Student: The target is a NUDIX domain-containing protein from Verrucomicrobiota.

Target sequence: MSAERGRVNLPHKITTLVYLFNARGDLLLLERKRKPNAGLWSPIGGKLDAASGESPHECARREVREEIGVSLHPRDLHLAGIVAEHGYEGDHHWLMFLFECKQPLTALPPPHDEGRFDFIPCGRVGELAIPRTDREVIWPLFQQYRGGFFSVKIDCASQDKFSWELEEAWPAPASI

Starting binder: GEEERRAMAETYKIFILSLHQAALDEKREAEETGSAEAAQISREDKEQARKLLERGRKYFTEEEYQELYRLLYS

This is the structural model for those sequences.
Amino acid sequence: MSAERGRVNLPHKITTLVYLFNARGDLLLLERKRKPNAGLWSPIGGKLDAASGESPHECARREVREEIGVSLHPRDLHLAGIVAEHGYEGDHHWLMFLFECKQPLTALPPPHDEGRFDFIPCGRVGELAIPRTDREVIWPLFQQYRGGFFSVKIDCASQDKFSWELEEAWPAPASI
Amino acid sequence: GEEERRAMAETYKIFILSLHQAALDEKREAEETGSAEAAQISREDKEQARKLLERGRKYFTEEEYQELYRLLYS
Repeated sequence: MSAERGRVNLPHKITTLVYLFNARGDLLLLERKRKPNAGLWSPIGGKLDAASGESPHECARREVREEIGVSLHPRDLHLAGIVAEHGYEGDHHWLMFLFECKQPLTALPPPHDEGRFDFIPCGRVGELAIPRTDREVIWPLFQQYRGGFFSVKIDCASQDKFSWELEEAWPAPASI
Repeated sequence: GEEERRAMAETYKIFILSLHQAALDEKREAEETGSAEAAQISREDKEQARKLLERGRKYFTEEEYQELYRLLYS
């Protein structure tokens, strides 16, 4: 008898991800060269500095500044969602704060140690080598609730199959 | 080639100058409002602009590098 689902003890990471777009609405993605997700495309993002008391907004702004050299005002970011991934790759639980940056980028950022950048049309994002949870859950939910908010739990801990539950969602406000 | 080097230099310059301008804007906001947060963001943007200058150095002519250096350290 196995009870692995209810008592999977793994290290927990808190991270932010930021969707940034150019004026045409194409999504900025980075082809990662390092773990996790080496060889996959992903948004800008990184680990929150919990020891310093860094907030998710502070983390998102710092990561954007450090990764692509763009300085954001807090009002340039919209918290689009919260994603709890249980047992991603069998290594960690992840608590991720997903942001949409409302300030369009005017140029492709210069390359750096993390990988190379490209702007990908939204209809083509699913065709790239992106993590399965991004392709099947996170990107579709972002598109469905864009301008609003979603909170989702993704269970990756059992087998190579994952399941997910939308815990809360709000559509974009009608105006403002 | 030289065209590729120039394109990369232009890209770095765009991002460096954007950070520099952001740092100036945040500094003005901090002076006008007394915001400690704006002051800190201004310093961080300036620091990042300087880091980008050094990361992109091999793409700049000596003249371009010195001009950006004087701007970022003035």

All structures and outcomes here are computed, not measured.

Is F15Y+A22R likely to make the binder stickier? Both positions lie in its first helix, with no reliably modelled contacts yet.

Tutor: Yes, likely far stickier, so this becomes the working design. Tyr15 packs against the target's Ile68 and Ala107 through Pro110, and hydrogen-bonds to Ile68's backbone. Arg22 bonds to the backbone of target Ser71. Either change could be anchoring the binder.

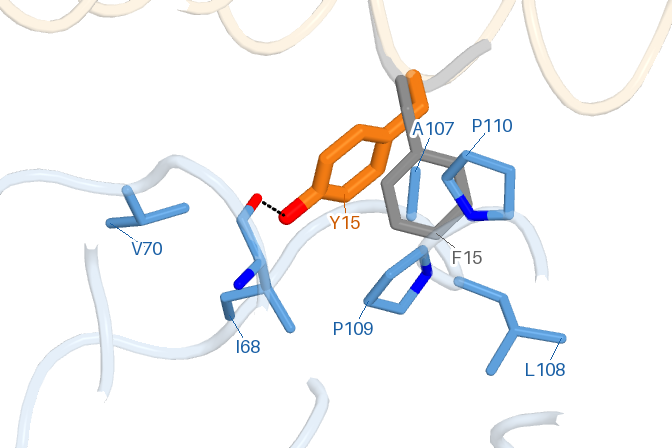
F15Y near target Ile68 and Pro110, old binder overlaid on the new pose, with the old side chain gray, the new orange and target residues blue. These views use one predicted model apiece and draw its polar contacts as dashes; some don't hold up in repeat predictions, and the text doesn't count them.

Student: Where does I14E+E29Q+E37Q+I41M stand against that? Ile14 grazes target Ala107, and Glu29 pairs with target Arg75. In helix two, Glu37 pairs with target Arg61, and Ile41 packs on target Ser71 and His73.

Tutor: Far behind in the predictions, with no dependable pose. Glutamine is uncharged, so losing the salt bridges is a plausible cause.

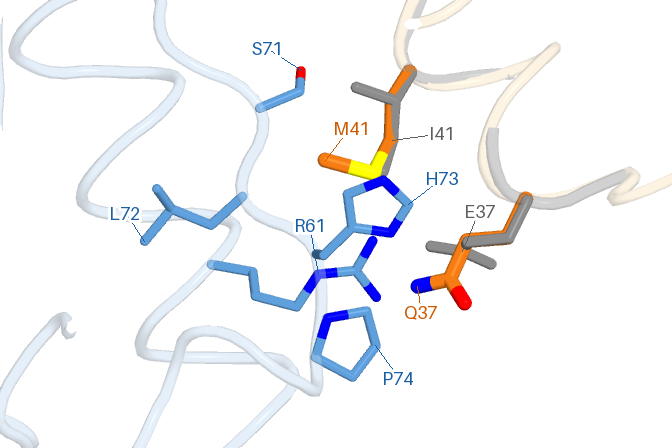
I41M and E37Q overlaid near target Arg61 and His73.

Student: Is binding enhanced by E37D+A38W? Glu37 also touches target Pro74, while Ala38 brushes target His73.

Tutor: No, predicted binding is greatly diminished, without a convincing placement. Aspartate keeps the charge but may be too short, or tryptophan too bulky.

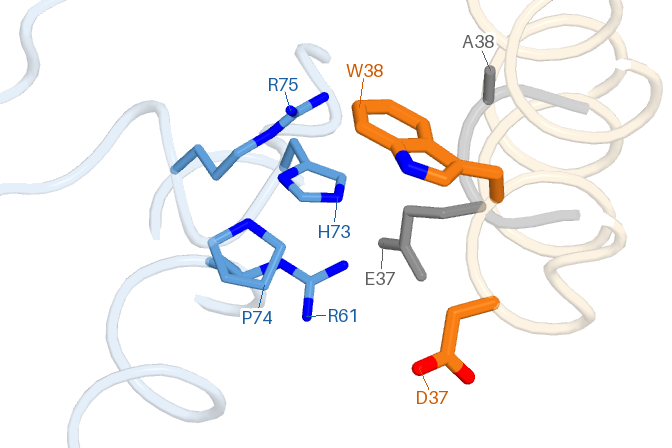
E37D and A38W near target Arg61 and His73.

Student: Is E37I+I41R tighter or looser? It replaces the partners of target Arg61 and His73.

Tutor: Much looser, as modelled, and again no pose is trustworthy. Isoleucine cannot form a salt bridge, and arginine may be unwelcome near the target's own arginines.

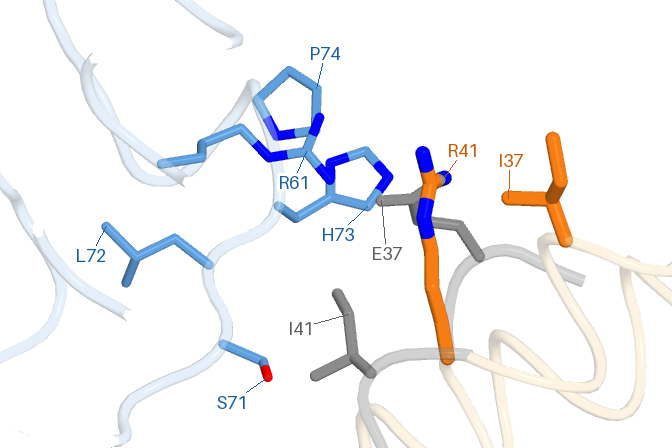
I41R and E37I near target Arg61 and His73.

Student: Is weaker binding expected from L19I+E26Y? In helix one, Leu19 packs on target Val70, and Glu26 hydrogen-bonds to target His73.

Tutor: No, better binding is expected, and both changes carry forward. Tyr26 packs on His73 and bonds to target Gln103, as Arg22 now does too. Ile19 touches only lightly, so the ring may be the main help, though it is not tried alone.

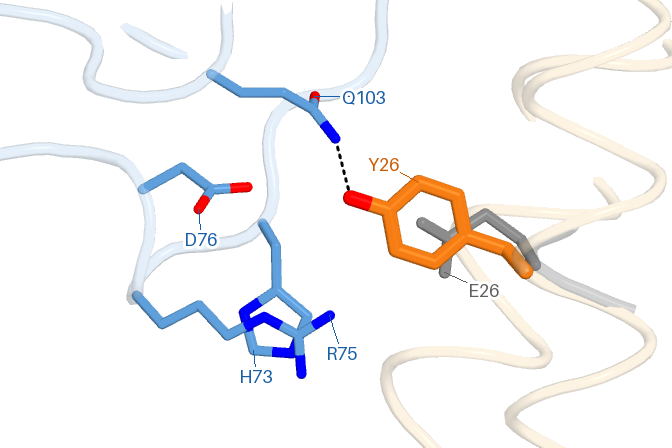
E26Y near target His73 and Gln103.

Student: Does T11V+Y12V+R22F+E44L improve binding, or is it a liability? Thr11 and Tyr12 rest on target Pro110, Arg22 bonds to target Ser71 and Gln103, and Glu44, in helix two, to Ser71.

Tutor: It's a predicted liability. Both valines keep the proline contact, Phe22 packs on target Val70 and Gln103, and Leu44 hardly reaches Ser71. Nonpolar packing apparently fails to repay the lost hydrogen bonds.

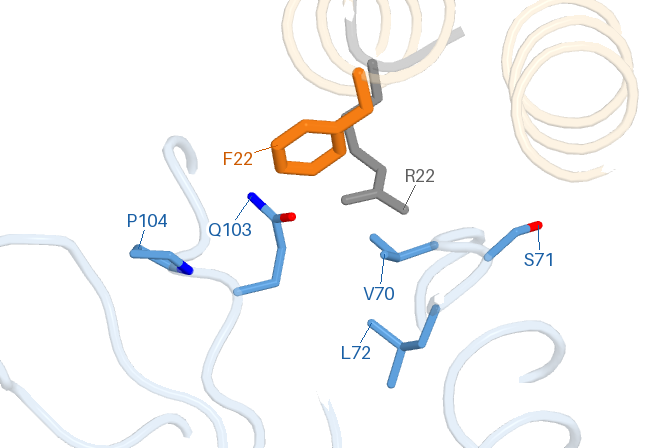
R22F near target Val70, Ser71 and Gln103.

Student: Is Y12F+I41R+E44D+L52E likely to be stickier? Tyr12 contacts target Pro110, Ile41 and Glu44 meet target Ser71, and Leu52 skims target Ile68.

Tutor: No, likely far less sticky. Arg41 finds a salt bridge with target Asp76, but the binder shifts, losing Arg22's hydrogen bonds and Glu29's salt bridge. The new pairing seems poor compensation.

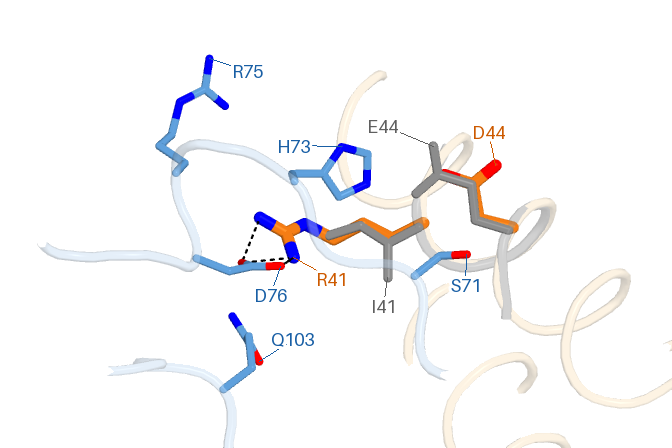
I41R and E44D near target Ser71 and Asp76, old binder overlaid on the new pose.

Student: Where does Y15F+Q48Y stand? Tyr15 bonds to target Ile68, and Gln48, in helix two, lies against target Arg65 and Gly69.

Tutor: Far behind the working design, by prediction. Phe15 keeps the packing without the hydrogen bond, while Tyr48 gains a bond to Arg65. These contacts don't explain so large a drop.

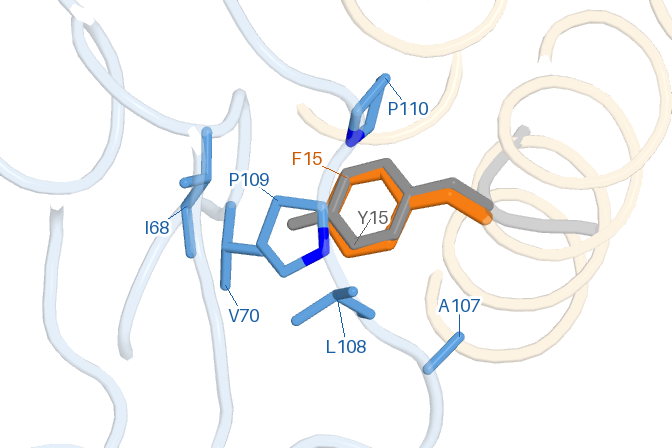
Y15F near target Ile68 and Pro110.

Student: Is binding enhanced by Y15F+R22A+Y26E+I41Y? The old residues engage the target's Ile68, Ser71, His73 and Gln103.

Tutor: No, computed binding is sharply diminished, and no reliable pose emerges. Removing Arg22 and Tyr26 together may strip too much from the middle of the interface.

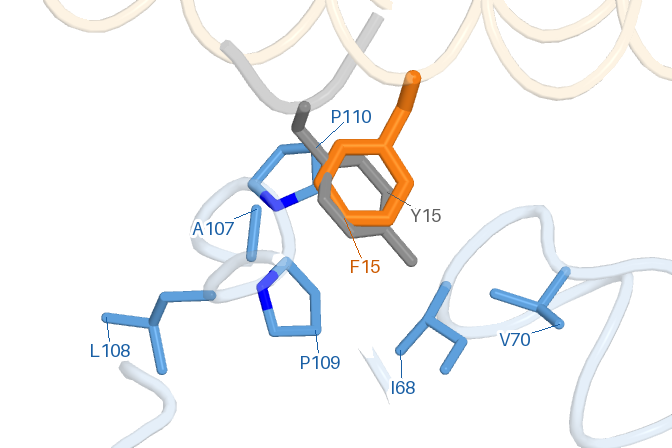
Y15F near target Ile68 and Ala107 through Pro110.

Student: Is Y15H+D45N tighter or looser? Tyr15 sits between target Ile68 and the proline-rich loop; Asp45, in helix two, bonds to target Ser71's backbone.

Tutor: Neither; predicted affinity roughly matches the working design, which stays. His15 and Asn45 preserve those backbone bonds, and His15 still packs on target Pro109 and Pro110. Extra packing by Ile14 and Ile19 may offset hydrogen bonds lost by Arg22 and Tyr26.

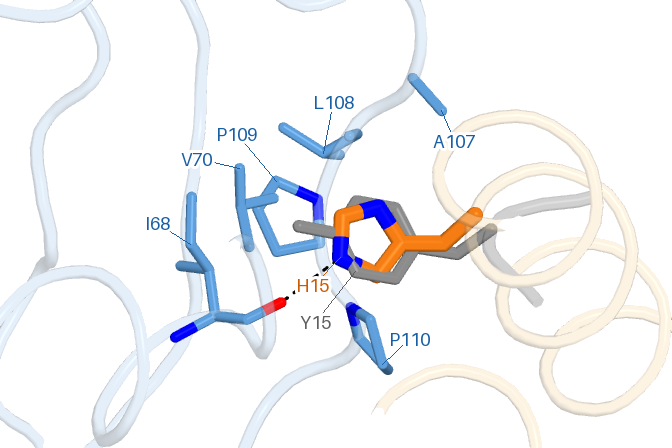
Y15H near target Ile68, Pro109 and Pro110.

Student: Is weaker binding predicted for M8L+I14A+Y15F+T33S? Met8 packs on target Pro111, Ile14 grazes target Ala107, Tyr15 bonds to target Ile68, and Thr33 has no lasting contact.

Tutor: No, better binding is predicted, making this the working design. Leu8 and Phe15 keep their predecessors' packing, Ile19 settles on target Val70, and Arg55 bonds to Pro111's backbone. No single change can be credited, but the tyrosine hydroxyl looks dispensable, which casts suspicion on Q48Y earlier.

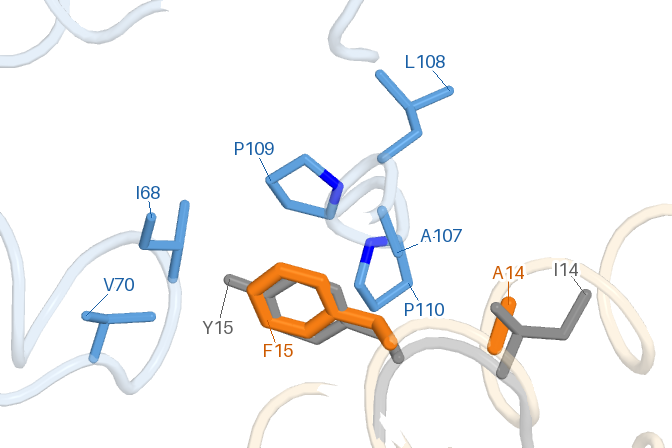
Y15F and I14A near target Ile68 and Ala107.

Student: Is F15R+E44V an improvement or a liability? Phe15 nestles against target Ile68 and Ala107 through Pro110; Glu44 bonds to target Ser71.

Tutor: A severe liability in the predictions, leaving no credible pose. Arginine probably suits that nonpolar patch poorly, and valine's side chain cannot hydrogen-bond.

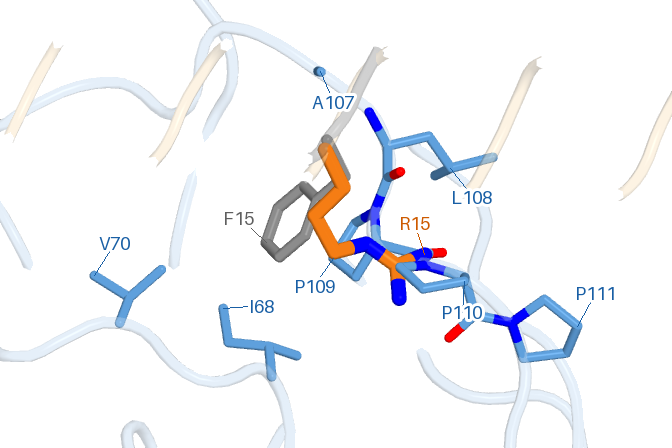
F15R overlaid near target Ile68 and Pro110.

Student: Is R22A+Y26E+E37T+E44A likely to be stickier? These residues hold the target's Ser71, His73, Gln103 and Arg61.

Tutor: No, likely much less sticky, with the placement uncertain. Both helices give up polar contacts at once, probably more than the interface can spare.

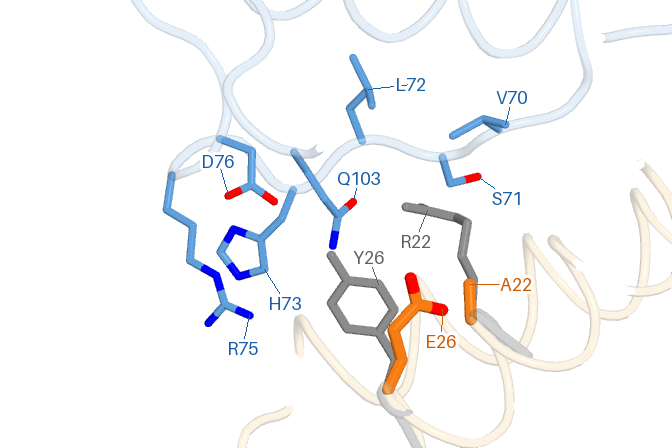
Y26E and R22A overlaid near target Ser71, His73 and Gln103.

Student: Where does I41F+E44D stand? Both old residues meet target Ser71, and Ile41 also touches target His73.

Tutor: It is predicted to fall behind. Phe41 packs on His73 and target Pro74, while Tyr26 and Glu37 lose their packing on His73, perhaps crowded out. The shorter Asp44 scarcely reaches Ser71.

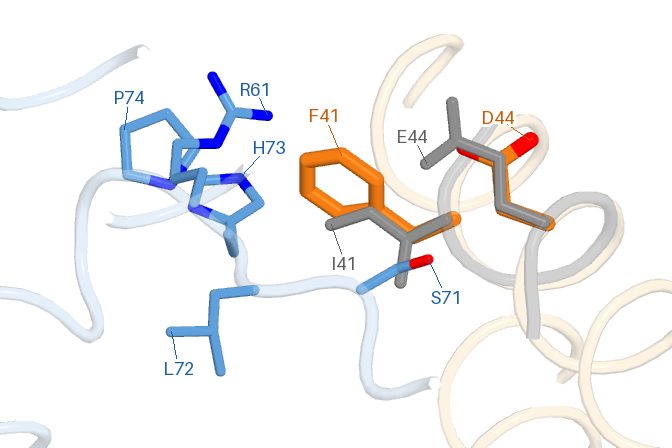
I41F and E44D near target Ser71, His73 and Pro74.

Student: Is binding enhanced by E29L+E44K? Glu29 pairs with target Arg75, and Glu44 bonds to target Ser71.

Tutor: No, modelled binding is strongly diminished. Leu29 finds no steady partner, and Lys44 comes close to target Arg65. A lost attraction plus repulsion between like charges could explain it.

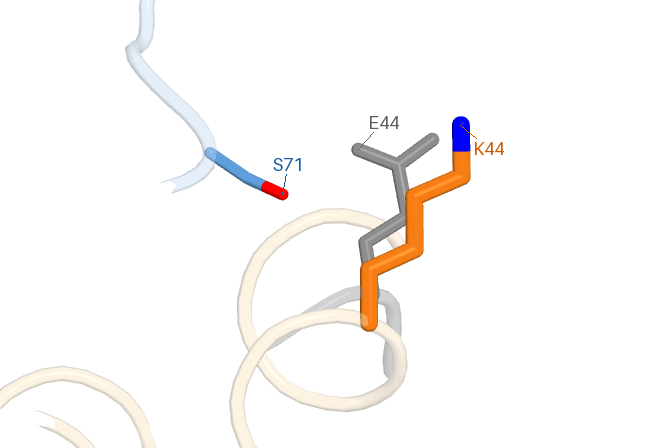
E44K near target Ser71.

Student: Is Y26Q+E29F+L52I+R55E tighter or looser? In order, the old residues meet the target's His73, Arg75, Ile68 (faintly) and Pro111.

Tutor: Predicted to be far looser, with no pose to rely on. Phenylalanine cannot pair with Arg75, and glutamate cannot donate a hydrogen bond to Pro111's backbone, though the blame can't be apportioned.

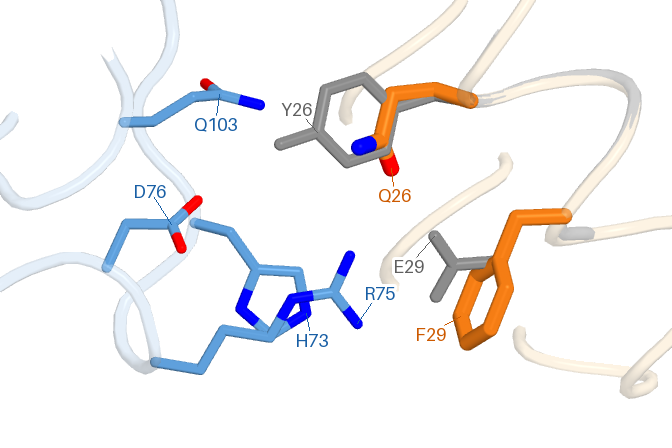
Y26Q and E29F overlaid near target His73 and Arg75.

Student: Is weaker binding expected from Y12K+Y26T? Tyr12 rests on target Pro110, and Tyr26 spans target His73 and Gln103.

Tutor: Yes, much weaker binding is expected. Lys12 still touches Pro110, but Thr26 has no stable contact, and Arg22 lets go of Gln103 and target Val70. Threonine is probably too short here.

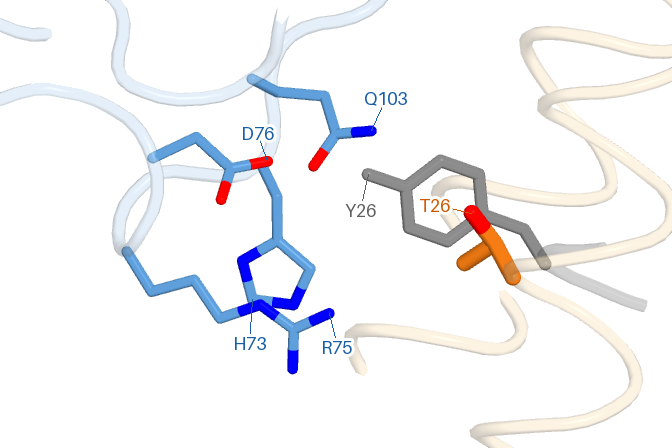
Y26T near target His73 and Gln103.

Student: Which candidate is best overall?

Tutor: The one that adds M8L+I14A+Y15F+T33S. It is predicted to bind far better than the start, with a confidently modelled interface. It retains A22R, L19I and E26Y, while position 15 returns to phenylalanine.

Final binder: GEEERRALAETYKAFILSIHQRALDYKREAEESGSAEAAQISREDKEQARKLLERGRKYFTEEEYQELYRLLYS

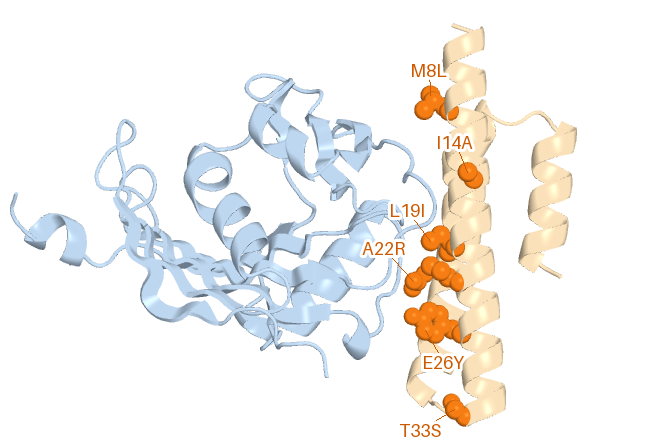
The final complex, target pale blue and binder pale orange, with side chains that differ from the start as orange spheres.

Student: What does this target want from a binder?

Tutor: The predictions favor a ring at binder position 15, either phenylalanine, tyrosine or perhaps histidine, against the target's proline-rich loop, supported by packing from positions 8, 11, 12 and 19. In the middle, they favor long side chains that both pack and hydrogen-bond: Arg22 and Tyr26, reaching target Ser71, His73 and Gln103.

They also favor glutamates at 29 and 37 facing target Arg75 and Arg61, a compact hydrophobic Ile41, hydrogen bonds from Glu44 and Asp45 to target Ser71, and Arg55 reaching target Pro111's backbone.

Since changes always come in groups, the warnings are inferences: avoid shortening or neutralizing those glutamates, placing positive charge at 15, 41 or 44, trimming 22 or 26, and adding bulky rings at 38, 41 or 48.